A nanobody against a DUF1801 domain protein

The target was a DUF1801 domain-containing protein from Flavobacteriaceae. Its site spanned strand and loop residues, including the aromatic Trp39, His40, Trp53 and Phe66, along with Met89 and the basic Lys49, Lys123 and Arg126. All structures and binding changes here came from computer prediction, and none was measured at the bench.

Target sequence: MDNSKKVETYFQENHLFKEGIATLRNLAHKTEATETFKWHAPVYTINNKNVFWIARFKNHFGLGFFNGVLLSDPKKVLENAQEGKTFAMRHWKFTKNDEIDEEGVLSYMLEALENQKKGIDAKALRK

Starting nanobody: QVQLQQSGGGLVQAGGSLRLSCAASGRTDDTYAMGWFRQAPGKEREFVGGIAWVFGSTTYADSVRGRFTISRDDAKATVYLQMNSLKPEDTAVYYCATDDGDAADPDDPSLWIWGQGTQVTVSS

Here is the predicted structure of the unmutated complex.
Amino acid sequence: MDNSKKVETYFQENHLFKEGIATLRNLAHKTEATETFKWHAPVYTINNKNVFWIARFKNHFGLGFFNGVLLSDPKKVLENAQEGKTFAMRHWKFTKNDEIDEEGVLSYMLEALENQKKGIDAKALRK
Amino acid sequence: QVQLQQSGGGLVQAGGSLRLSCAASGRTDDTYAMGWFRQAPGKEREFVGGIAWVFGSTTYADSVRGRFTISRDDAKATVYLQMNSLKPEDTAVYYCATDDGDAADPDDPSLWIWGQGTQVTVSS
């Protein structure tokens, strides 16, 4: 199954958070990111570099930013994707399908894409 | 940098079991996934299975599904490959690999940081 079909299967699969991740996907489609599929999750790239991902879990869903440490995060919503273990990756979690701050999410996606287009790499900032 | 150190492997009779280990060291807080690959003599390197702990997912090639299990010990930054019901066709050099923070694609191993490899030989 090619990546396009894997992505469609992921979003169409019956799941508690099917509607929530569909909303996030619609926001991603308003950006210039390229949609692909890696490690059984939708991943969004620009210039063949990962920028953010969308995923669902048993008790939450959301999106993660590979260089999330670089985001200004004016809403103070970003968390480490692994409990205190990630240098750069940050996660914005939701627990209800209808609680998504769409304007906020889109703004975060656009900032992440702009950082990637400028070639800013969070790993270059660590010592 | 991330460095990968493999251990385990060896000779086992068909039907037996082995457990391979892949320990990551260095900047492990920028790794999100790890995969297992194998290469038999005269064949191309093939994906065996992988774990993306950031996504809570595991994946297996059809040839090993149900026989091999991948797990991770977060405290040791170590991924394991438990191989059960081994067959002679599982004989290969096994490699673990991880990306450097760009979340590796199981179908594109050119983007991976590789362990040194370990021989698994299954006798009939």

Residues were numbered sequentially along each chain, without an antibody numbering scheme. At the start, the binder's CDR1 loop lay against the target's Lys123 and Arg126, CDR2 covered Trp39, His40 and Trp53, and CDR3 reached Trp39, Lys49 and Lys123. This design was the first lead.

Round 1 swapped aspartate 100 to tyrosine in CDR3. The predicted outcome was no real change in affinity. Asp100 had made a salt bridge and a backbone hydrogen bond with the target's Lys123, whereas tyrosine found no steady partner. That charge pair therefore seemed to contribute little. The starting design remained the lead.

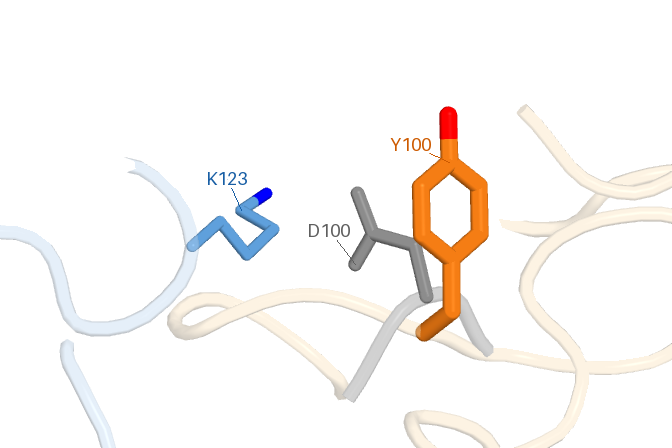
Aspartate 100 to tyrosine near Lys123, with the old side chain in gray, the new one in orange and the target in blue. Throughout, dashed lines are the polar contacts of just the one model drawn; some don't hold up in repeat predictions, and the text doesn't count them.

With threonine 59 to leucine in round 2, the binder appeared in the model to bind more tightly. Thr59, in CDR2, had hydrogen-bonded to the target's His40 and rested against it. Leucine gave up the bond but touched both His40 and Trp39, suggesting that a larger nonpolar surface suited these rings better than a hydroxyl. This became the current lead.

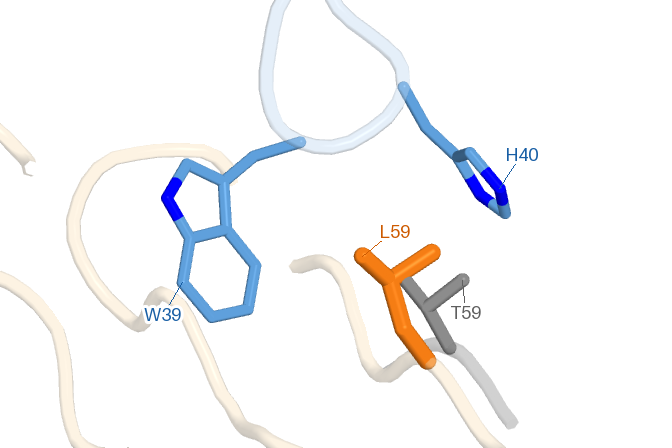
Threonine 59 to leucine beside the target's Trp39 and His40.

Upon swapping aspartate 29 to asparagine, tyrosine 32 to arginine and proline 106 to alanine in round 3, the complex was predicted to form far less readily. No reliable pose emerged. In CDR1, Asp29 had paired with the target's Arg126 and Tyr32 had lain against Thr86 and Met89, while Pro106 in CDR3 had touched Trp39. Losing an acid and adding a base near a positive patch may have hurt, but the three effects could not be separated.

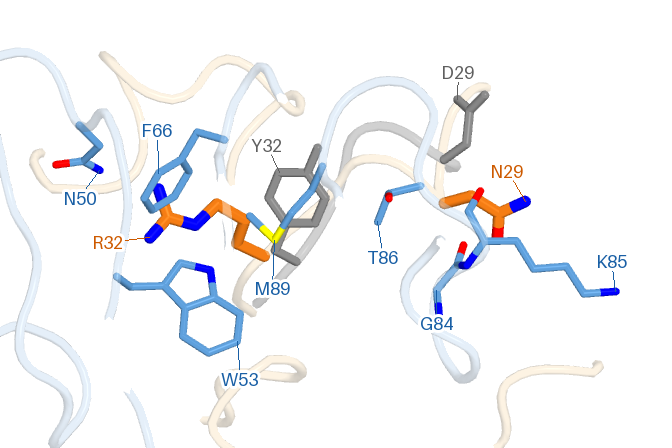
Tyrosine 32 to arginine and aspartate 29 to asparagine, drawn on the earlier pose near the target's Phe66, Thr86 and Met89.

The round 4 binder, bearing glycine 50 to glutamine in CDR2, underperformed the current lead in predicted binding. Gly50 had only grazed the target's Trp39. Glutamine pressed against it and the pose shifted, costing the binder's Ser57 and Ala104 their hydrogen bonds to that residue and Leu59 its contact with it. New contacts with the target's Phe66 and Lys38 apparently did not make up for this.

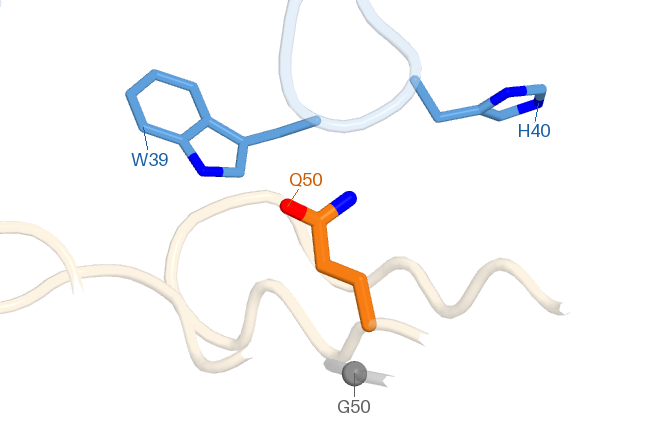
Glycine 50 to glutamine beside the target's Trp39 and His40.

Round 5 combined valine 54 to alanine, phenylalanine 55 to leucine and aspartate 105 to isoleucine. The predicted outcome was a large loss of affinity, with no dependable pose. In CDR2, Val54 had touched the target's Trp53 and Met89, and Phe55 had covered Trp39, Ala41 and Trp53. Asp105 in CDR3 had hardly met the target. Shrinking two neighboring hydrophobic residues together was a plausible cause, though unproven.

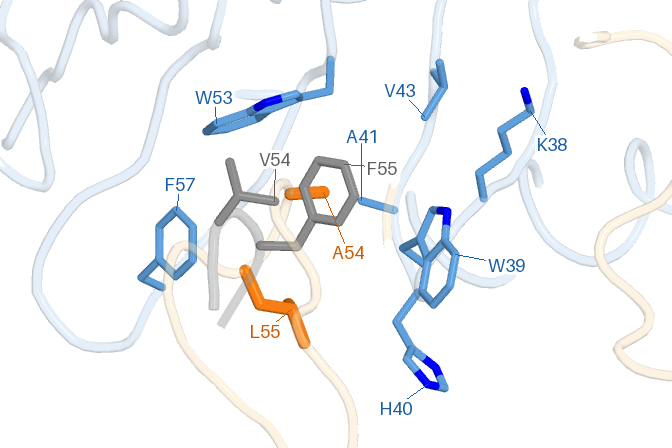
Phenylalanine 55 to leucine and valine 54 to alanine near the target's Trp39, Ala41 and Trp53.

With phenylalanine 55 to leucine, leucine 59 to threonine and alanine 104 to leucine in round 6, the modelled binder appeared to hold less tightly. Leu55 kept the target's Ala41 and Trp53 but lost Trp39, and Thr59 returned to touching only His40. Leu104 in CDR3 kept its backbone bond to Trp39 and added packing against Trp39 and Phe66. Undoing round 2 probably accounted for some of the loss.

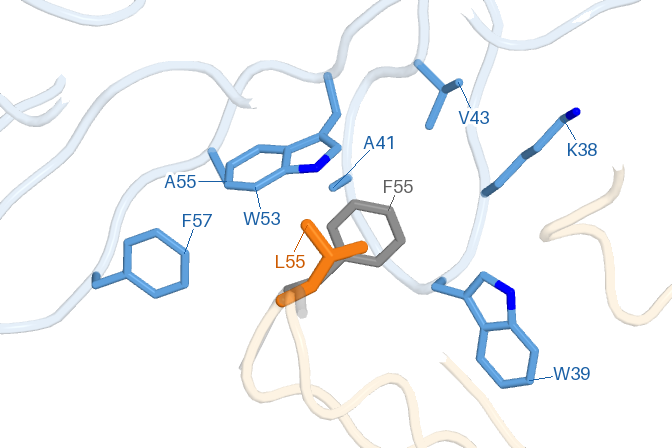
Phenylalanine 55 to leucine among the target's Trp39, Ala41 and Trp53.

Upon swapping glycine 50 to arginine, alanine 52 to leucine and aspartate 102 to glycine in round 7, the computed complex formed much less readily. The model could not place the binder with confidence. Gly50 and Ala52 had both sat by the target's Trp39, so larger side chains may have crowded it. Asp102 had bonded to the target's Asn50 through its backbone, and glycine may have loosened that part of CDR3.

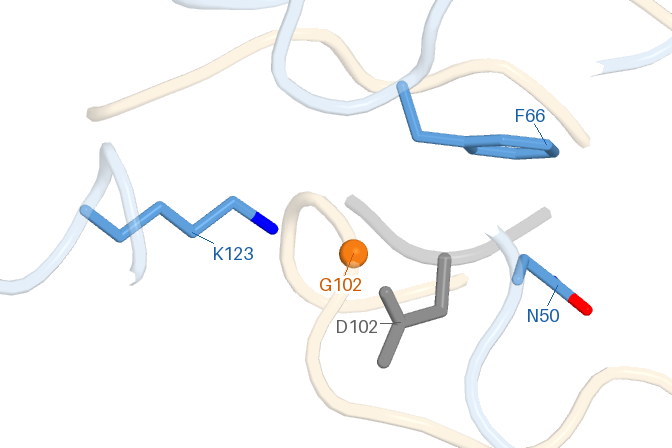
Aspartate 102 to glycine, drawn on the earlier pose near the target's Asn50, Phe66 and Lys123.

The round 8 binder, bearing phenylalanine 55 to leucine, glycine 101 to glutamine and alanine 103 to aspartate, fell behind the current lead in predicted affinity. Leu55 again lost the target's Trp39, and Gln101, like the glycine before it, made little contact. Position 103 traded packing against the target's Phe66 for a salt bridge with Lys49. That new charge pair was not enough to carry the combination.

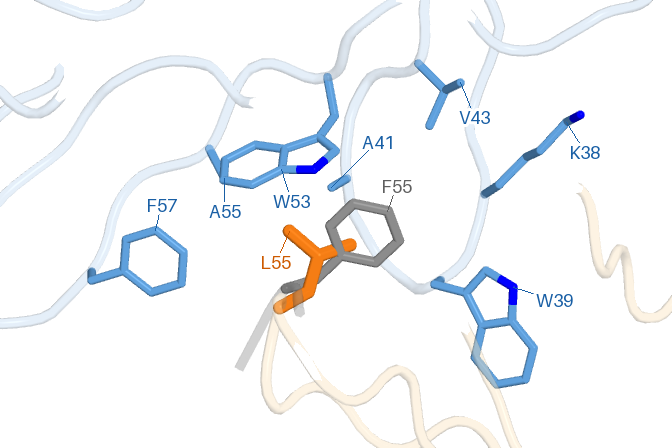
Phenylalanine 55 to leucine, shown with the target's Trp39, Ala41 and Trp53.

Round 9 swapped aspartate 30 to glutamate in CDR1. The predicted outcome was a gain of affinity. Asp30 had touched the target's Lys123 and formed a salt bridge with Arg126. Glutamate kept both and also lay along Arg126, probably because its extra methylene gave it more reach. The binder's Tyr32 also gained a hydrogen bond to the backbone of the target's Met89, and Ser57 came to rest on Trp39. This design, carrying Glu30 and Leu59, became the current lead.

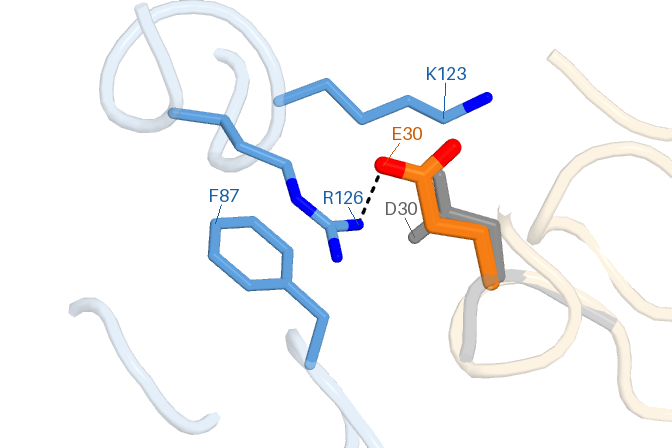
Aspartate 30 to glutamate by the target's Phe87, Lys123 and Arg126.

With glycine 50 to glutamine on this new background in round 10, the binder appeared to bind far less tightly in the prediction. Glutamine again leaned on the target's Trp39, while the binder's Ser57 and Leu59 lost contact with it and Tyr32 lost its new bond. The binder's Asp102 gained a salt bridge to the target's Lys123 but also neared the like-charged Asp121. As in round 4, the added side chain seemed to displace its neighbors.

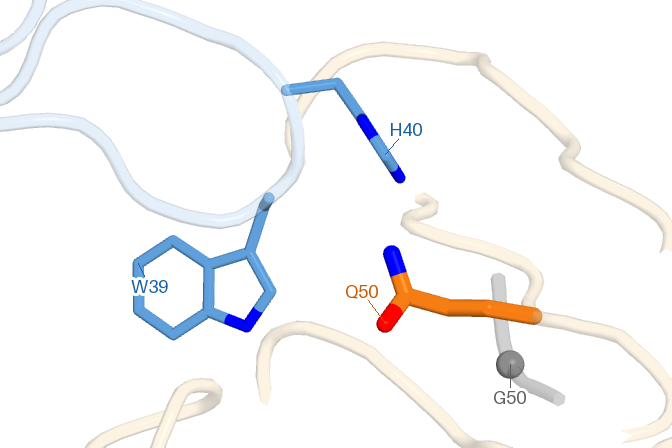
Glycine 50 to glutamine, shown with the target's Trp39 and His40.

Upon swapping aspartate 29 to asparagine, glycine 50 to valine and phenylalanine 55 to tyrosine in round 11, the complex was expected to form far less readily. No trustworthy pose was found. Asparagine could not keep the salt bridge to the target's Arg126, valine added bulk near Trp39, and tyrosine brought a hydroxyl to a position that had touched Trp39, Ala41, Trp53 and Phe66. Any of these might have been responsible.

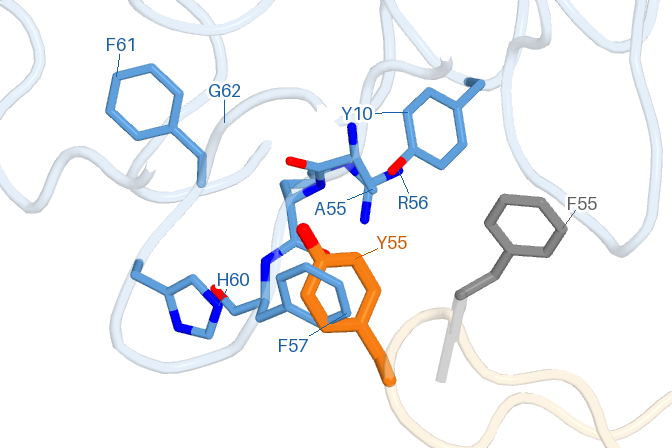
Phenylalanine 55 to tyrosine, drawn on the earlier pose near the target's Tyr10, Ala55 and Phe57.

The round 12 binder, bearing phenylalanine 55 to tyrosine, leucine 59 to aspartate and glycine 101 to lysine, badly underperformed the current lead in modelled binding. Its placement was uncertain too. Aspartate put a charge where leucine had covered the target's Trp39 and His40, and lysine added a positive charge near Lys123. Tyr55 had featured in two large losses, but was never tested alone.

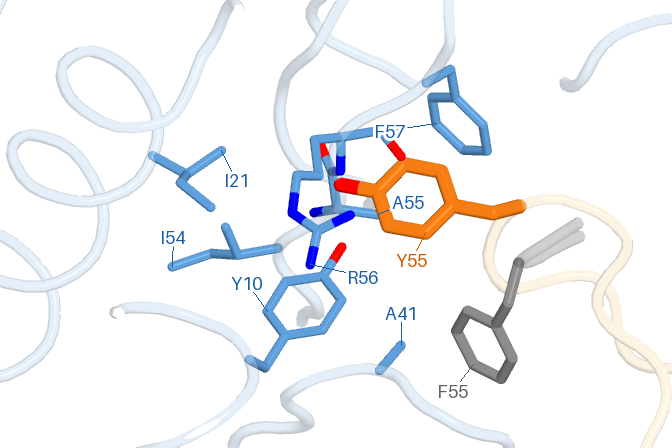
Phenylalanine 55 to tyrosine, drawn on the earlier pose near the target's Ala41, Ala55 and Phe57.

Round 13 swapped valine 54 to alanine by itself. The predicted outcome was a loss of affinity. Valine had touched both Trp53 and Met89 of the target, whereas alanine reached only Met89, and the binder's Asp29 lost its contact with Thr86. Valine's two extra methyl groups appeared to help fill this hydrophobic patch.

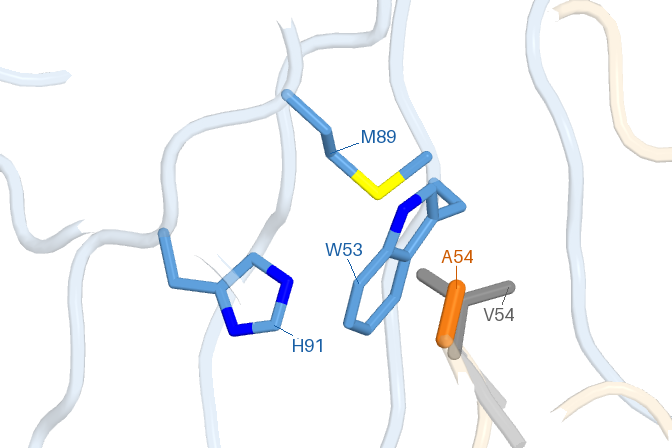
Valine 54 to alanine by the target's Trp53 and Met89.

With glycine 50 to glutamine, phenylalanine 55 to leucine and aspartate 100 to glutamate in round 14, the modelled binder appeared to bind more tightly. The pose shifted, and this time Gln50 only brushed the target's Trp39. Leu55 held Trp39, Ala41 and Trp53 without reaching Phe66, and Glu100 lost the backbone bond to Lys123.

The binder's Asp29, Tyr32 and Trp53 gained contacts with the target's Phe87, Trp39 and Lys85 respectively, while Tyr32 and Ser57 each lost a hydrogen bond and Ala33 left Trp39. The smaller residue at 55 may have permitted a pose that accommodated glutamine, but the contacts did not clearly explain the gain, and no single swap could be credited. All three were carried into the current lead.

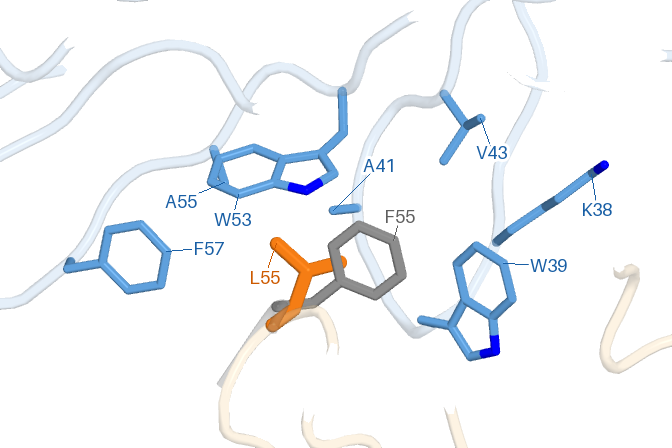
Phenylalanine 55 to leucine next to the target's Trp39, Ala41 and Trp53.

Upon swapping tyrosine 32 to proline, leucine 59 to phenylalanine and alanine 103 to proline in round 15, the predicted complex formed much less readily. It had no convincing pose. Tyr32 had by then spanned the target's Trp39, Phe66, Thr86 and Met89, while Leu59 touched His40 and Ala103 made little contact. Removing the tyrosine ring was a likely cost, though two prolines could also have distorted the loops.

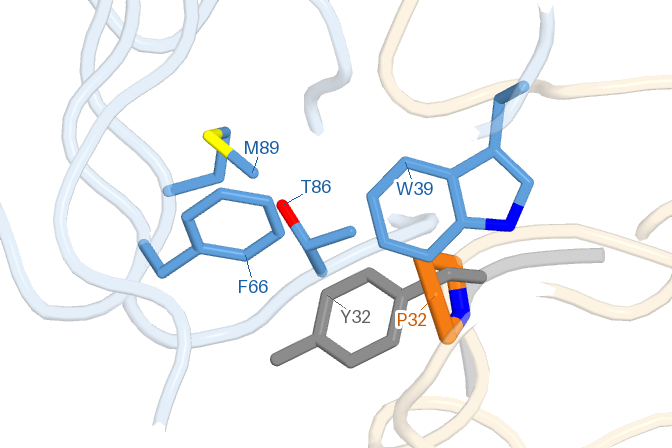
Tyrosine 32 to proline amid the target's Trp39, Phe66, Thr86 and Met89.

The round 16 binder, bearing glutamate 30 to tryptophan, trailed the current lead in predicted binding. Tryptophan lay against the target's Ala122 and Lys123, and the binder's Arg27 also reached Lys123, but the salt bridge to Arg126 was gone. Charge seemed to matter more than bulk here.

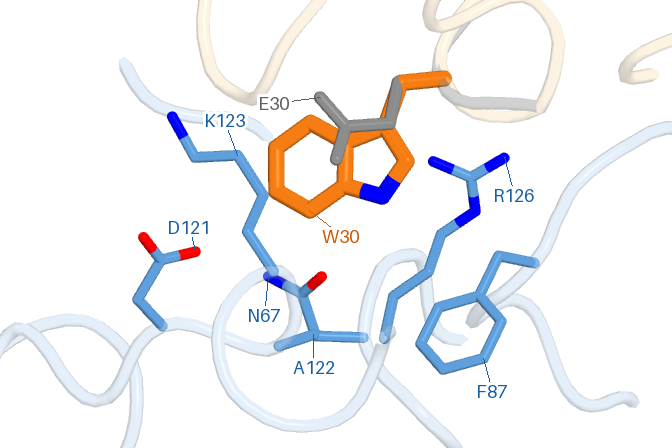
Glutamate 30 to tryptophan near the target's Ala122, Lys123 and Arg126.

The best design was the one from round 14, carrying Glu30, Gln50, Leu55, Leu59 and Glu100. Its modelled interface was confident, and its predicted binding was far better than that of the start.

Final nanobody: QVQLQQSGGGLVQAGGSLRLSCAASGRTDETYAMGWFRQAPGKEREFVGQIAWVLGSTLYADSVRGRFTISRDDAKATVYLQMNSLKPEDTAVYYCATDEGDAADPDDPSLWIWGQGTQVTVSS

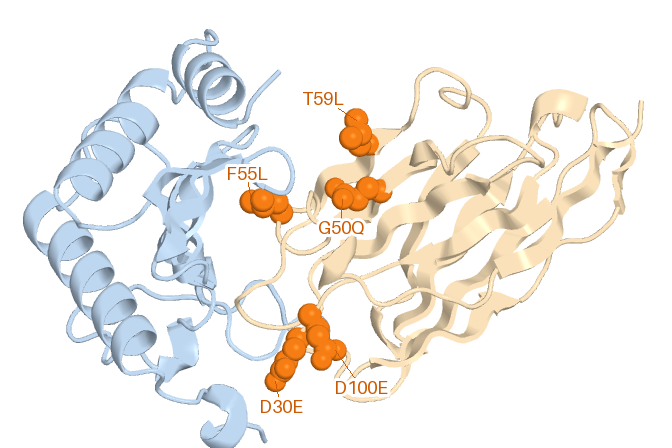
The whole final complex, with the target in pale blue, the binder in pale orange and the side chains that differ from the start as orange spheres.

Overall, the predictions favored a binder that covered the target's hydrophobic patch and offered acids to its Arg126. The target's Trp39 was the hub, touched by the binder's Tyr32, Ala52, Val54, Leu55, Ala104 and Pro106, with Tyr32 and Val54 also covering Phe66 and Met89. Valine was preferred to alanine at 54, and leucine to threonine at 59, beside the target's His40. Position 55 suited a hydrophobic residue, either phenylalanine or, in the final combination, leucine. The binder's Asp29 and Glu30 both paired with Arg126, and glutamate was the best residue tried at 30. Backbone bonds from the binder's Asp29, Asp102 and Ala104 completed the interface, while the salt bridge from position 100 appeared dispensable.

The predictions argued against removing the acid at 30, trimming Val54, or enlarging position 50 on its own. Replacing Asp29 or Tyr32, or placing tyrosine at 55, also accompanied large predicted losses, although only in combination with other swaps.